# Designing a minibinder against a Myxococcales Fe2OG dioxygenase

The target is an Fe2OG dioxygenase domain-containing protein from a Myxococcales bacterium.

Target sequence: MTEARDTIRETLTPATQITIREQVRATLDRSPLVRPTTPNGMAMRVRVSAAGRFGWVGDGAYRYDEADSRGKPWPPIPELWKAIADRVAGPHAWDCAIVNWYDEDASLGWHRDQSERDTSLPIVTISLGDSCSWAIRADEGGPVSRCRLETGDVTLLAGETRGYFHTIERLIAAPLFSPLSKRGRLSVTIRVAG

Starting minibinder: MDIRKILEELIRKLIEEGEKKARAPAPPLSEKELVELFKLNRELAEEANRKTGKNLIFFLKVEKGYVEIEAKEVDDKDKDIARFL

Predicted starting complex, target first:
């Protein structure tokens, strides 16, 4: 079983983190954050938007969609985000970057990503802001490995870990440096959806 | 210089003069200075909120030639809050 800490492949400089925060702001100006609903009709704790050809939506069923909540195309994925993903995972036809906002009480329950056309392709996540408890396991009900993700950490789910269950259990602490002006965590999760 | 003095003046304008945005001229900042700027802004903003009883976000933006802070009242229902992250 791969350990959670070993999914961290790079930690971005403060300047790069600030640039990404500005790019997220521009993305969210175009396609605002919304709270997805689970298939049960419950609002999720995280707020979500996206950039790219596809964004992930939850409005009774989880799916990738070419249109945002207003029926408009998602903004393009910034080249910097794709360059980071290429560096960490090798080049791929990245077509979806999911933006998640976690307020101080937010979490994201245990799941694995299975909605992509080709589930063998890697997923790269950039974390900004408050540290969080990152947990993974190879099998449902199996041994759990945990670590803290810090602002600027870039994680990779690829190969065996691509199919691992994973969760953001809770936010832990404000870092000494954060590119954000508010407590909470932004993540940008880059993949090939279609 | 004067990163602390710049930030103190900007936050004062936002709190005492009721401005929504305030900016000051600034030279290009090194990475170390950028880190200091963001750390001090958070510290001074938190202190200002504690002392005044306000609950404001002080959104810091660094541009060519100036530093800007925009104040926004915290409201979790406000869908525009994400722009001030």
């Amino acid at each position: 079983m791969t350990e959670a800490r070993d999914t961290i492949r790079e930690t971005l400089t403060p300047a790069t983190q600030i640039t990404i925060r500005e790019q997220v702001r521009a993305t969210l100006d175009r396609s605002p954050l919304v709270r997805p609903t689970t298939p049960n009709g419950m609002a999720m704790r995280v707020r979500v938007s996206a950039a790219g050809r596809f964004g992930w939506v939850g409005d009774g069923a989880y799916r990738y969609d070419e249109a945002d909540s207003r029926g408009k195309p998602w903004p393009p994925i910034p080249e910097l985000w794709k360059a980071i993903a290429d560096r960490v995972a090798g080049p791929h036809a990245w077509d979806c970057a999911i933006v998640n906002w976690y307020d101080e009480d937010a979490s994201l329950g245990w799941h694995r990503d299975q909605s992509e056309r080709d589930t063998s392709l890697p997923i790269v996540t950039i974390s900004l802001g408050d540290s969080c408890s990152w947990a993974i396991r190879a099998d449902e009900g199996g041994p759990v490995s945990r670590c803290r993700l810090e602002t600027g950490d870039v994680t990779l789910l690829a190969g065996e870990t691509r199919g691992y269950f994973h969760t953001i259990e809770r936010l832990i602490a404000a870092p000494l440096f954060s590119p954000l002006s508010k407590r909470g965590r932004l993540s940008v999760t880059i993949r090939v959806a279609g | 210089m004067d990163i602390r003095k710049i930030l103190e003046e900007l936050i004062r304008k936002l709190i005492e003069e009721g401005e929504k945005k305030a900016r000051a001229p600034a030279p290009p900042l090194s990475e170390k200075e950028l880190v200091e700027l963001f750390k001090l802004n958070r510290e001074l903003a938190e202190e200002a909120n504690r002392k005044t009883g306000k609950n404001l976000i002080f959104f810091l933006k660094v541009e060519k030639g100036y530093v800007e802070i925009e104040a926004k009242e915290v409201d979790d229902k406000d869908k525009d809050i994400a722009r001030f992250l």

All the structures and binding outcomes here are computed predictions, not laboratory measurements.

## 1. p.Glu31Asp

Glu31, in the binder's second helix, rests against target Pro14. Shortening it to aspartate makes the modelled interaction stronger, and this variant becomes the working design.

Asp31 keeps both the charge and the Pro14 contact, while a salt bridge from binder Glu70 to target Arg25 disappears. The contacts do not explain the gain.

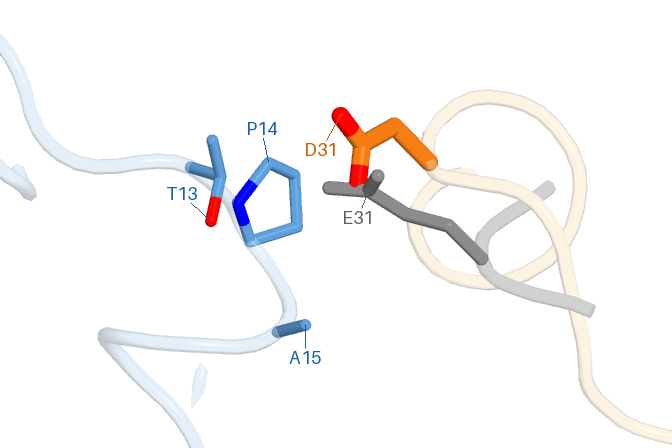
The p.Glu31Asp substitution, with the old side chain in gray, the new one in orange and target Thr13, Pro14 and Ala15 in blue. Throughout, dashed lines are the polar contacts of just the one model drawn; a bond that most other predictions lack is treated as absent in the text.

## 2. p.Lys39Arg + p.Ile81Phe

On the same binder helix, Lys39 touches target Leu176, while binder loop residue Ile81 meets target Leu33 and Trp101. The modelled interaction gets stronger, so both substitutions stay.

Arg39 still touches Leu176. Phe81 keeps the old partners and reaches target Lys182, which also gains a salt bridge with binder Asp76. The larger ring may cover the hydrophobic patch better, though either substitution could be responsible.

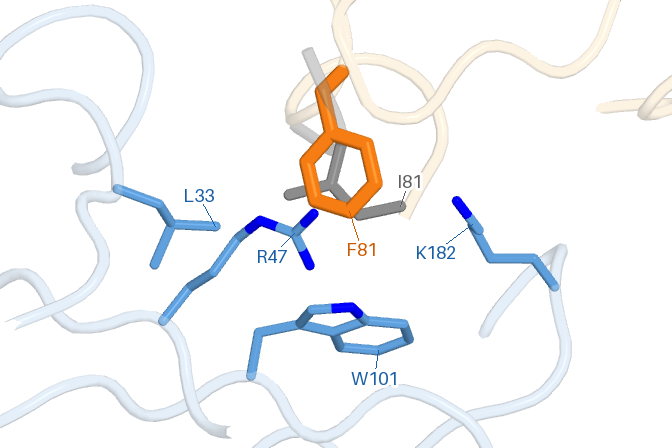
The p.Ile81Phe substitution beside target Leu33, Arg47, Trp101 and Lys182.

## 3. p.Phe38Leu + p.Ala82Gly

The binder's second helix sets Phe38 against target Ile18, Phe177 and Pro179, and its loop residue Ala82 contacts target Leu28. This pair leaves the modelled interaction much weaker and is discarded.

No reliable bound arrangement emerges. Both substitutions remove hydrophobic surface, and glycine may also loosen the loop.

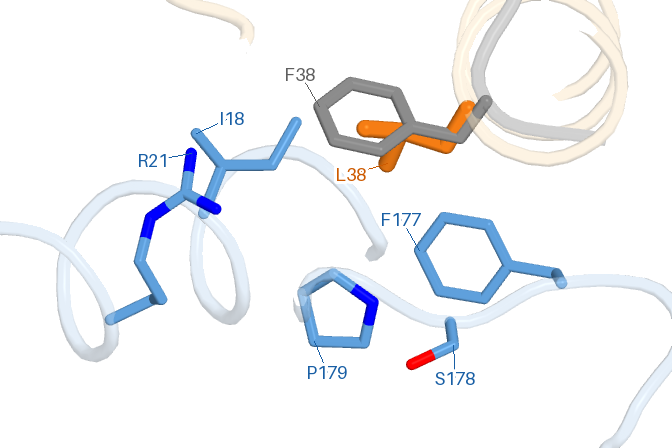
The p.Phe38Leu substitution among target Ile18, Phe177 and Pro179.

## 4. p.Phe84Arg

Binder loop residue Phe84 only grazes target Ser181 and Lys182. With arginine here, the modelled interaction gets much weaker, so phenylalanine stays.

Arg84 grazes the same residues, but neighboring binder Arg83 loses its backbone hydrogen bond to target Arg25. A positive charge near Lys182 may unsettle the loop, or the lost ring may have supported its shape.

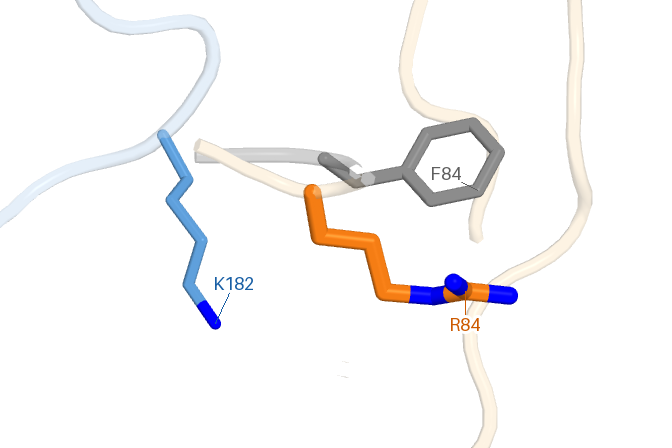
The p.Phe84Arg substitution next to target Lys182.

## 5. p.Phe81Tyr + p.Phe84Met

Binder Phe81 lies against target Leu33, Trp101 and Lys182, while binder Phe84 skims target Ser181 and Lys182. The result is a weaker modelled interaction, and neither substitution is kept.

Tyr81 contacts target Leu33, Arg47 and Trp101, hydrogen bonding to the last. Met84 settles against Lys182, which loses its salt bridge with binder Asp76. New polar contacts, including a bridge from binder Asp78 to Arg47, may not repay the cost of shedding water.

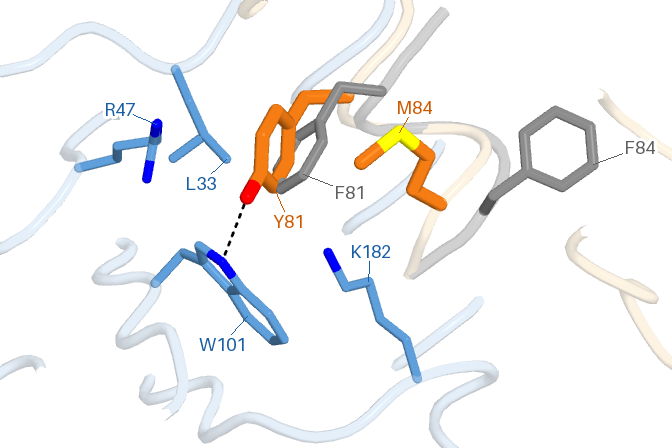
The p.Phe81Tyr + p.Phe84Met pair with target Leu33, Arg47, Trp101 and Lys182.

## 6. p.Phe59Gly + p.Leu60Val

In the binder's second strand, Phe59 lies across target Arg21, Arg25 and Ser181, and its neighbor Leu60 makes a backbone hydrogen bond to Arg21. The modelled interaction weakens, and the working design stands.

Val60 preserves that bond, but Gly59 retains just a faint contact with Ser181. Losing the ring is the likelier cause, since aromatic faces pair well with arginine side chains.

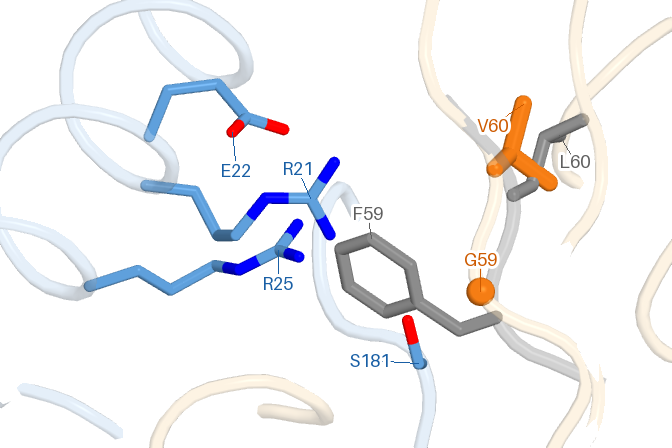
The p.Phe59Gly + p.Leu60Val pair opposite target Arg21, Glu22, Arg25 and Ser181.

## 7. p.Phe38Met + p.Asp76Ser + p.Leu85Ala

Binder Phe38 contacts target Ile18, Phe177 and Pro179, and binder Asp76 forms a salt bridge with target Lys182. The binder's last residue, Leu85, touches target Trp101 and hydrogen bonds to target Ser181, backbone to backbone. Replacing all three makes the modelled interaction much weaker, and the variant is dropped.

The binder cannot be placed with confidence. Giving up a ring, a charge and a bulky hydrophobic side chain probably removes too much support at once.

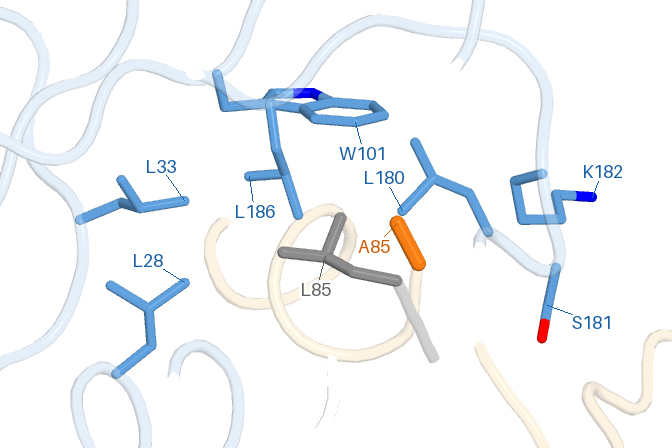
The p.Leu85Ala substitution near target Trp101, Ser181, Lys182 and Leu186.

## 8. p.Glu36Gln + p.Val74Phe + p.Lys79Pro

The binder's helical Glu36 and loop residues Val74 and Lys79 have no consistent contact with the target. Together, the substitutions strengthen the modelled interaction and enter the working design.

Only Phe74 reaches the target, leaning on Lys182, whose bridge to binder Asp76 is lost. Binder Val35 also picks up target Leu176, and binder Phe81 picks up target Arg47. A ring along lysine's hydrocarbon stem plausibly helps, although proline could contribute by stiffening the loop.

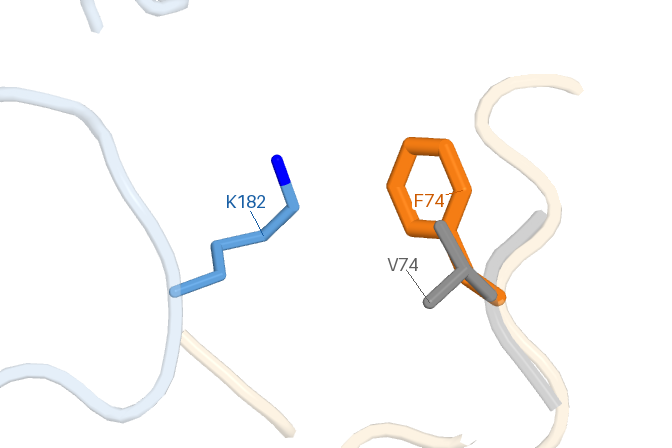
The p.Val74Phe substitution alongside target Lys182.

## 9. p.Arg83Gln + p.Leu85Tyr

Binder Arg83 forms a salt bridge with target Asp29 and a backbone hydrogen bond to target Arg25, despite the arginines' like charges. Binder Leu85 touches target Trp101 and Lys182 and bonds to the backbone of target Ser181. The modelled interaction becomes far weaker, so both original residues remain.

Gln83 hardly reaches the target. Tyr85 contacts Arg25 and Trp101 but lacks the Ser181 bond. Losing these polar links probably loosens the binder's tail.

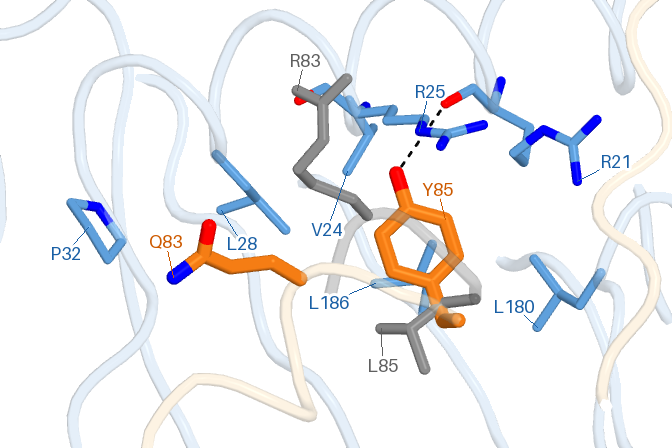
The p.Arg83Gln + p.Leu85Tyr pair near target Arg21, Arg25, Leu28 and Leu186.

## 10. p.Arg39Met

Binder Arg39 rests on target Leu176. Methionine leaves the modelled interaction essentially unchanged, and the working design keeps arginine.

Met39 holds the same contact, although binder Val35 slips off Leu176. This position seems to need a long side chain's nonpolar surface more than a charge.

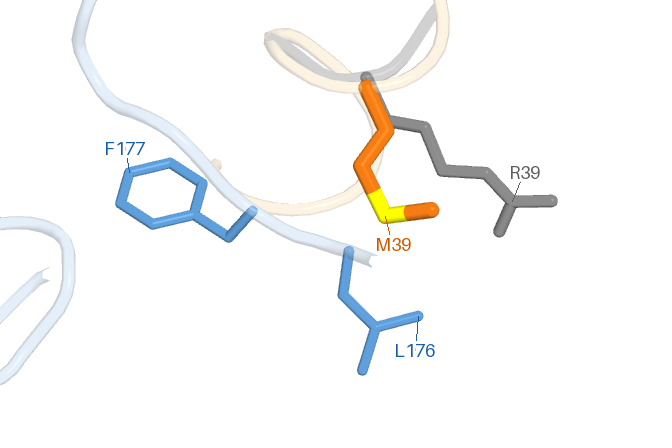
The p.Arg39Met substitution by target Leu176 and Phe177.

## 11. p.Asp31Phe + p.Ile57Asp

Binder Asp31 touches target Pro14, and Ile57, on the binder's second strand, touches target Ser181. A much weaker modelled interaction rules this variant out.

The predicted complex is too uncertain to read contacts from. Aspartate suits strands poorly and adds charge at a close-packed spot, but the bulky Phe31 could also be at fault.

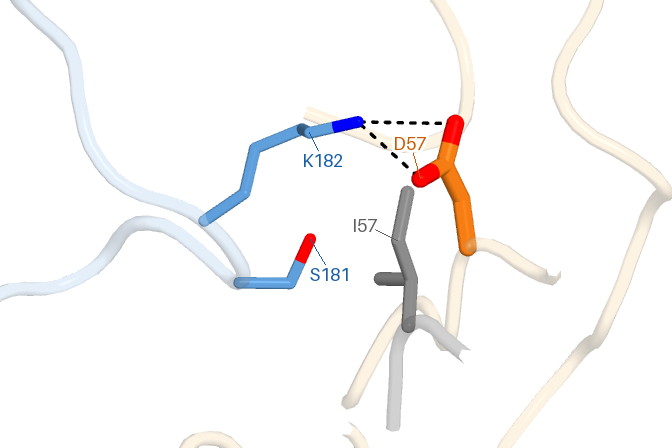
The p.Ile57Asp substitution with target Ser181 and Lys182.

## 12. p.Asp76Tyr + p.Arg83Glu

Binder Asp76 now only brushes target Arg47, while binder Arg83 links to target Arg25 and Asp29. The modelled interaction weakens sharply, and neither substitution carries forward.

Tyr76 finds no lasting partner, Glu83 loses both links, and binder Phe81 leaves target Trp101. As with glutamine at position 83, the missing Asp29 bridge is a likely cause, perhaps compounded here by charge repulsion.

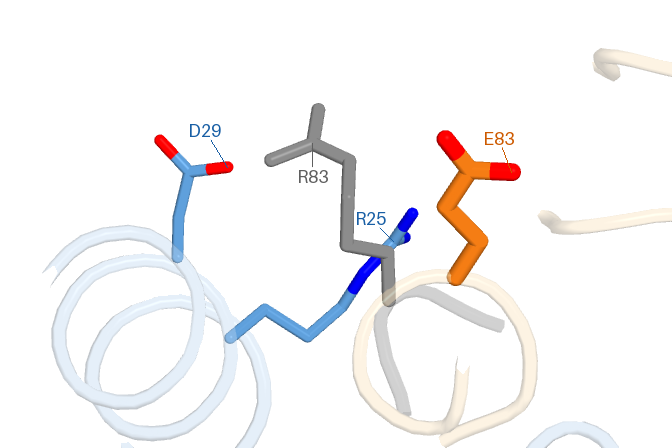
The p.Arg83Glu substitution beside target Arg25 and Asp29.

## 13. p.Ile57Glu + p.Phe58Leu + p.Lys61Met

Along the binder's second strand, Ile57 contacts target Ser181, Phe58 grazes it, and Lys61 sits near the similarly charged target Arg25. The modelled interaction comes out far weaker, and the trio is set aside.

Glu57 shifts to target Lys182, Leu58 still grazes Ser181, and Met61 skims target Glu22 and Arg25. Removing the like-charge pairing does not rescue the variant. An acid at position 57 is again a suspect, though it is not tested alone.

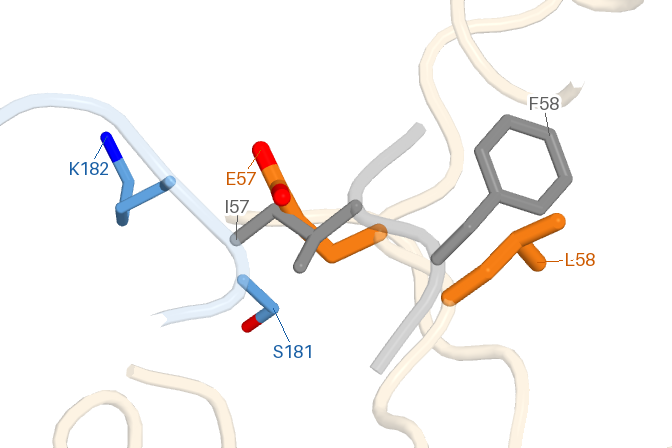
The p.Ile57Glu + p.Phe58Leu substitutions near target Ser181 and Lys182.

## 14. p.Phe38Leu + p.Leu60Ile

Binder Phe38 spans target Ile18, Phe177 and Pro179, while binder Leu60 makes its backbone hydrogen bond to target Arg21. Here the modelled interaction gets much weaker, leaving the working design as it is.

Ile60 keeps the bond. Leu38 touches Ile18 and Phe177 but misses Pro179, suggesting that leucine is too small for this hydrophobic patch.

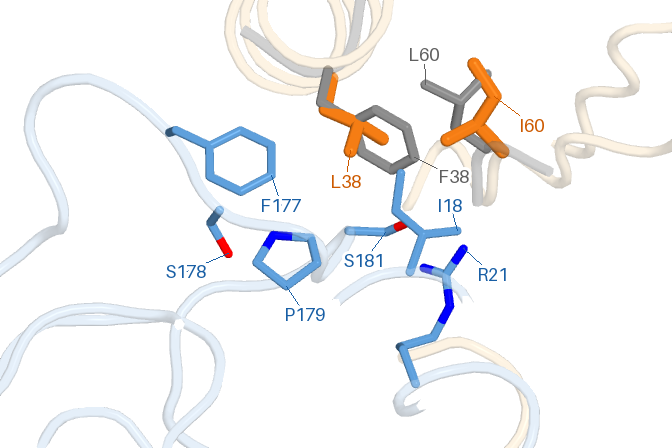
The p.Phe38Leu + p.Leu60Ile pair with target Ile18, Arg21, Phe177 and Pro179.

## 15. p.Ile57Val

Binder Ile57 sits against target Ser181. Trimming it to valine yields a stronger modelled interaction, and the substitution is kept.

Val57 maintains the contact, and binder Asp76 now rests against target Arg47. Valine remains nonpolar and well suited to a strand, and may simply fit more comfortably.

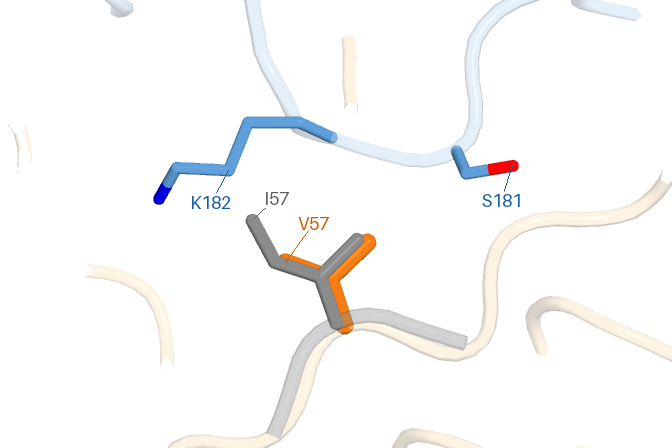
The p.Ile57Val substitution next to target Ser181 and Lys182.

## What this target wants from a binder

Variant 15 is the best design overall, with a confidently predicted interface and a far stronger modelled interaction than the starting design. It carries p.Glu31Asp + p.Glu36Gln + p.Lys39Arg + p.Ile57Val + p.Val74Phe + p.Lys79Pro + p.Ile81Phe.

Final sequence: MDIRKILEELIRKLIEEGEKKARAPAPPLSDKELVQLFRLNRELAEEANRKTGKNLVFFLKVEKGYVEIEAKEFDDKDPDFARFL

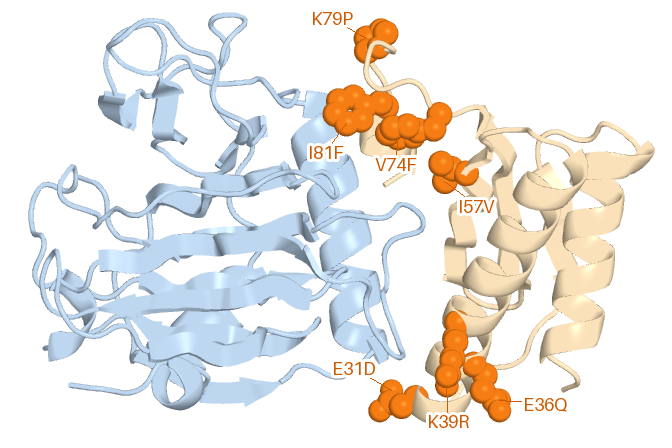
The final complex, with the target in pale blue, the binder in pale orange and side chains that differ from the start as orange spheres.

On the binder's helix, the predictions favor Phe38 against target Ile18, Phe177 and Pro179, the short Asp31 by target Pro14, and a long side chain at position 39 over target Leu176. On its strand, they favor the small, nonpolar Val57 beside target Ser181 and the aromatic Phe59 across target Arg21 and Arg25.

In the binder's closing loop, they favor Phe74 on target Lys182, the hydrophobic Phe81 and Leu85 around target Trp101, and the positive Arg83 opposite target Asp29.

The predictions disfavor arginine at binder position 84, even though that site scarcely meets the target. Less directly, because these substitutions come in combinations, they argue against acids at 57, removing the rings at 38 or 59, and replacing Arg83 or Leu85.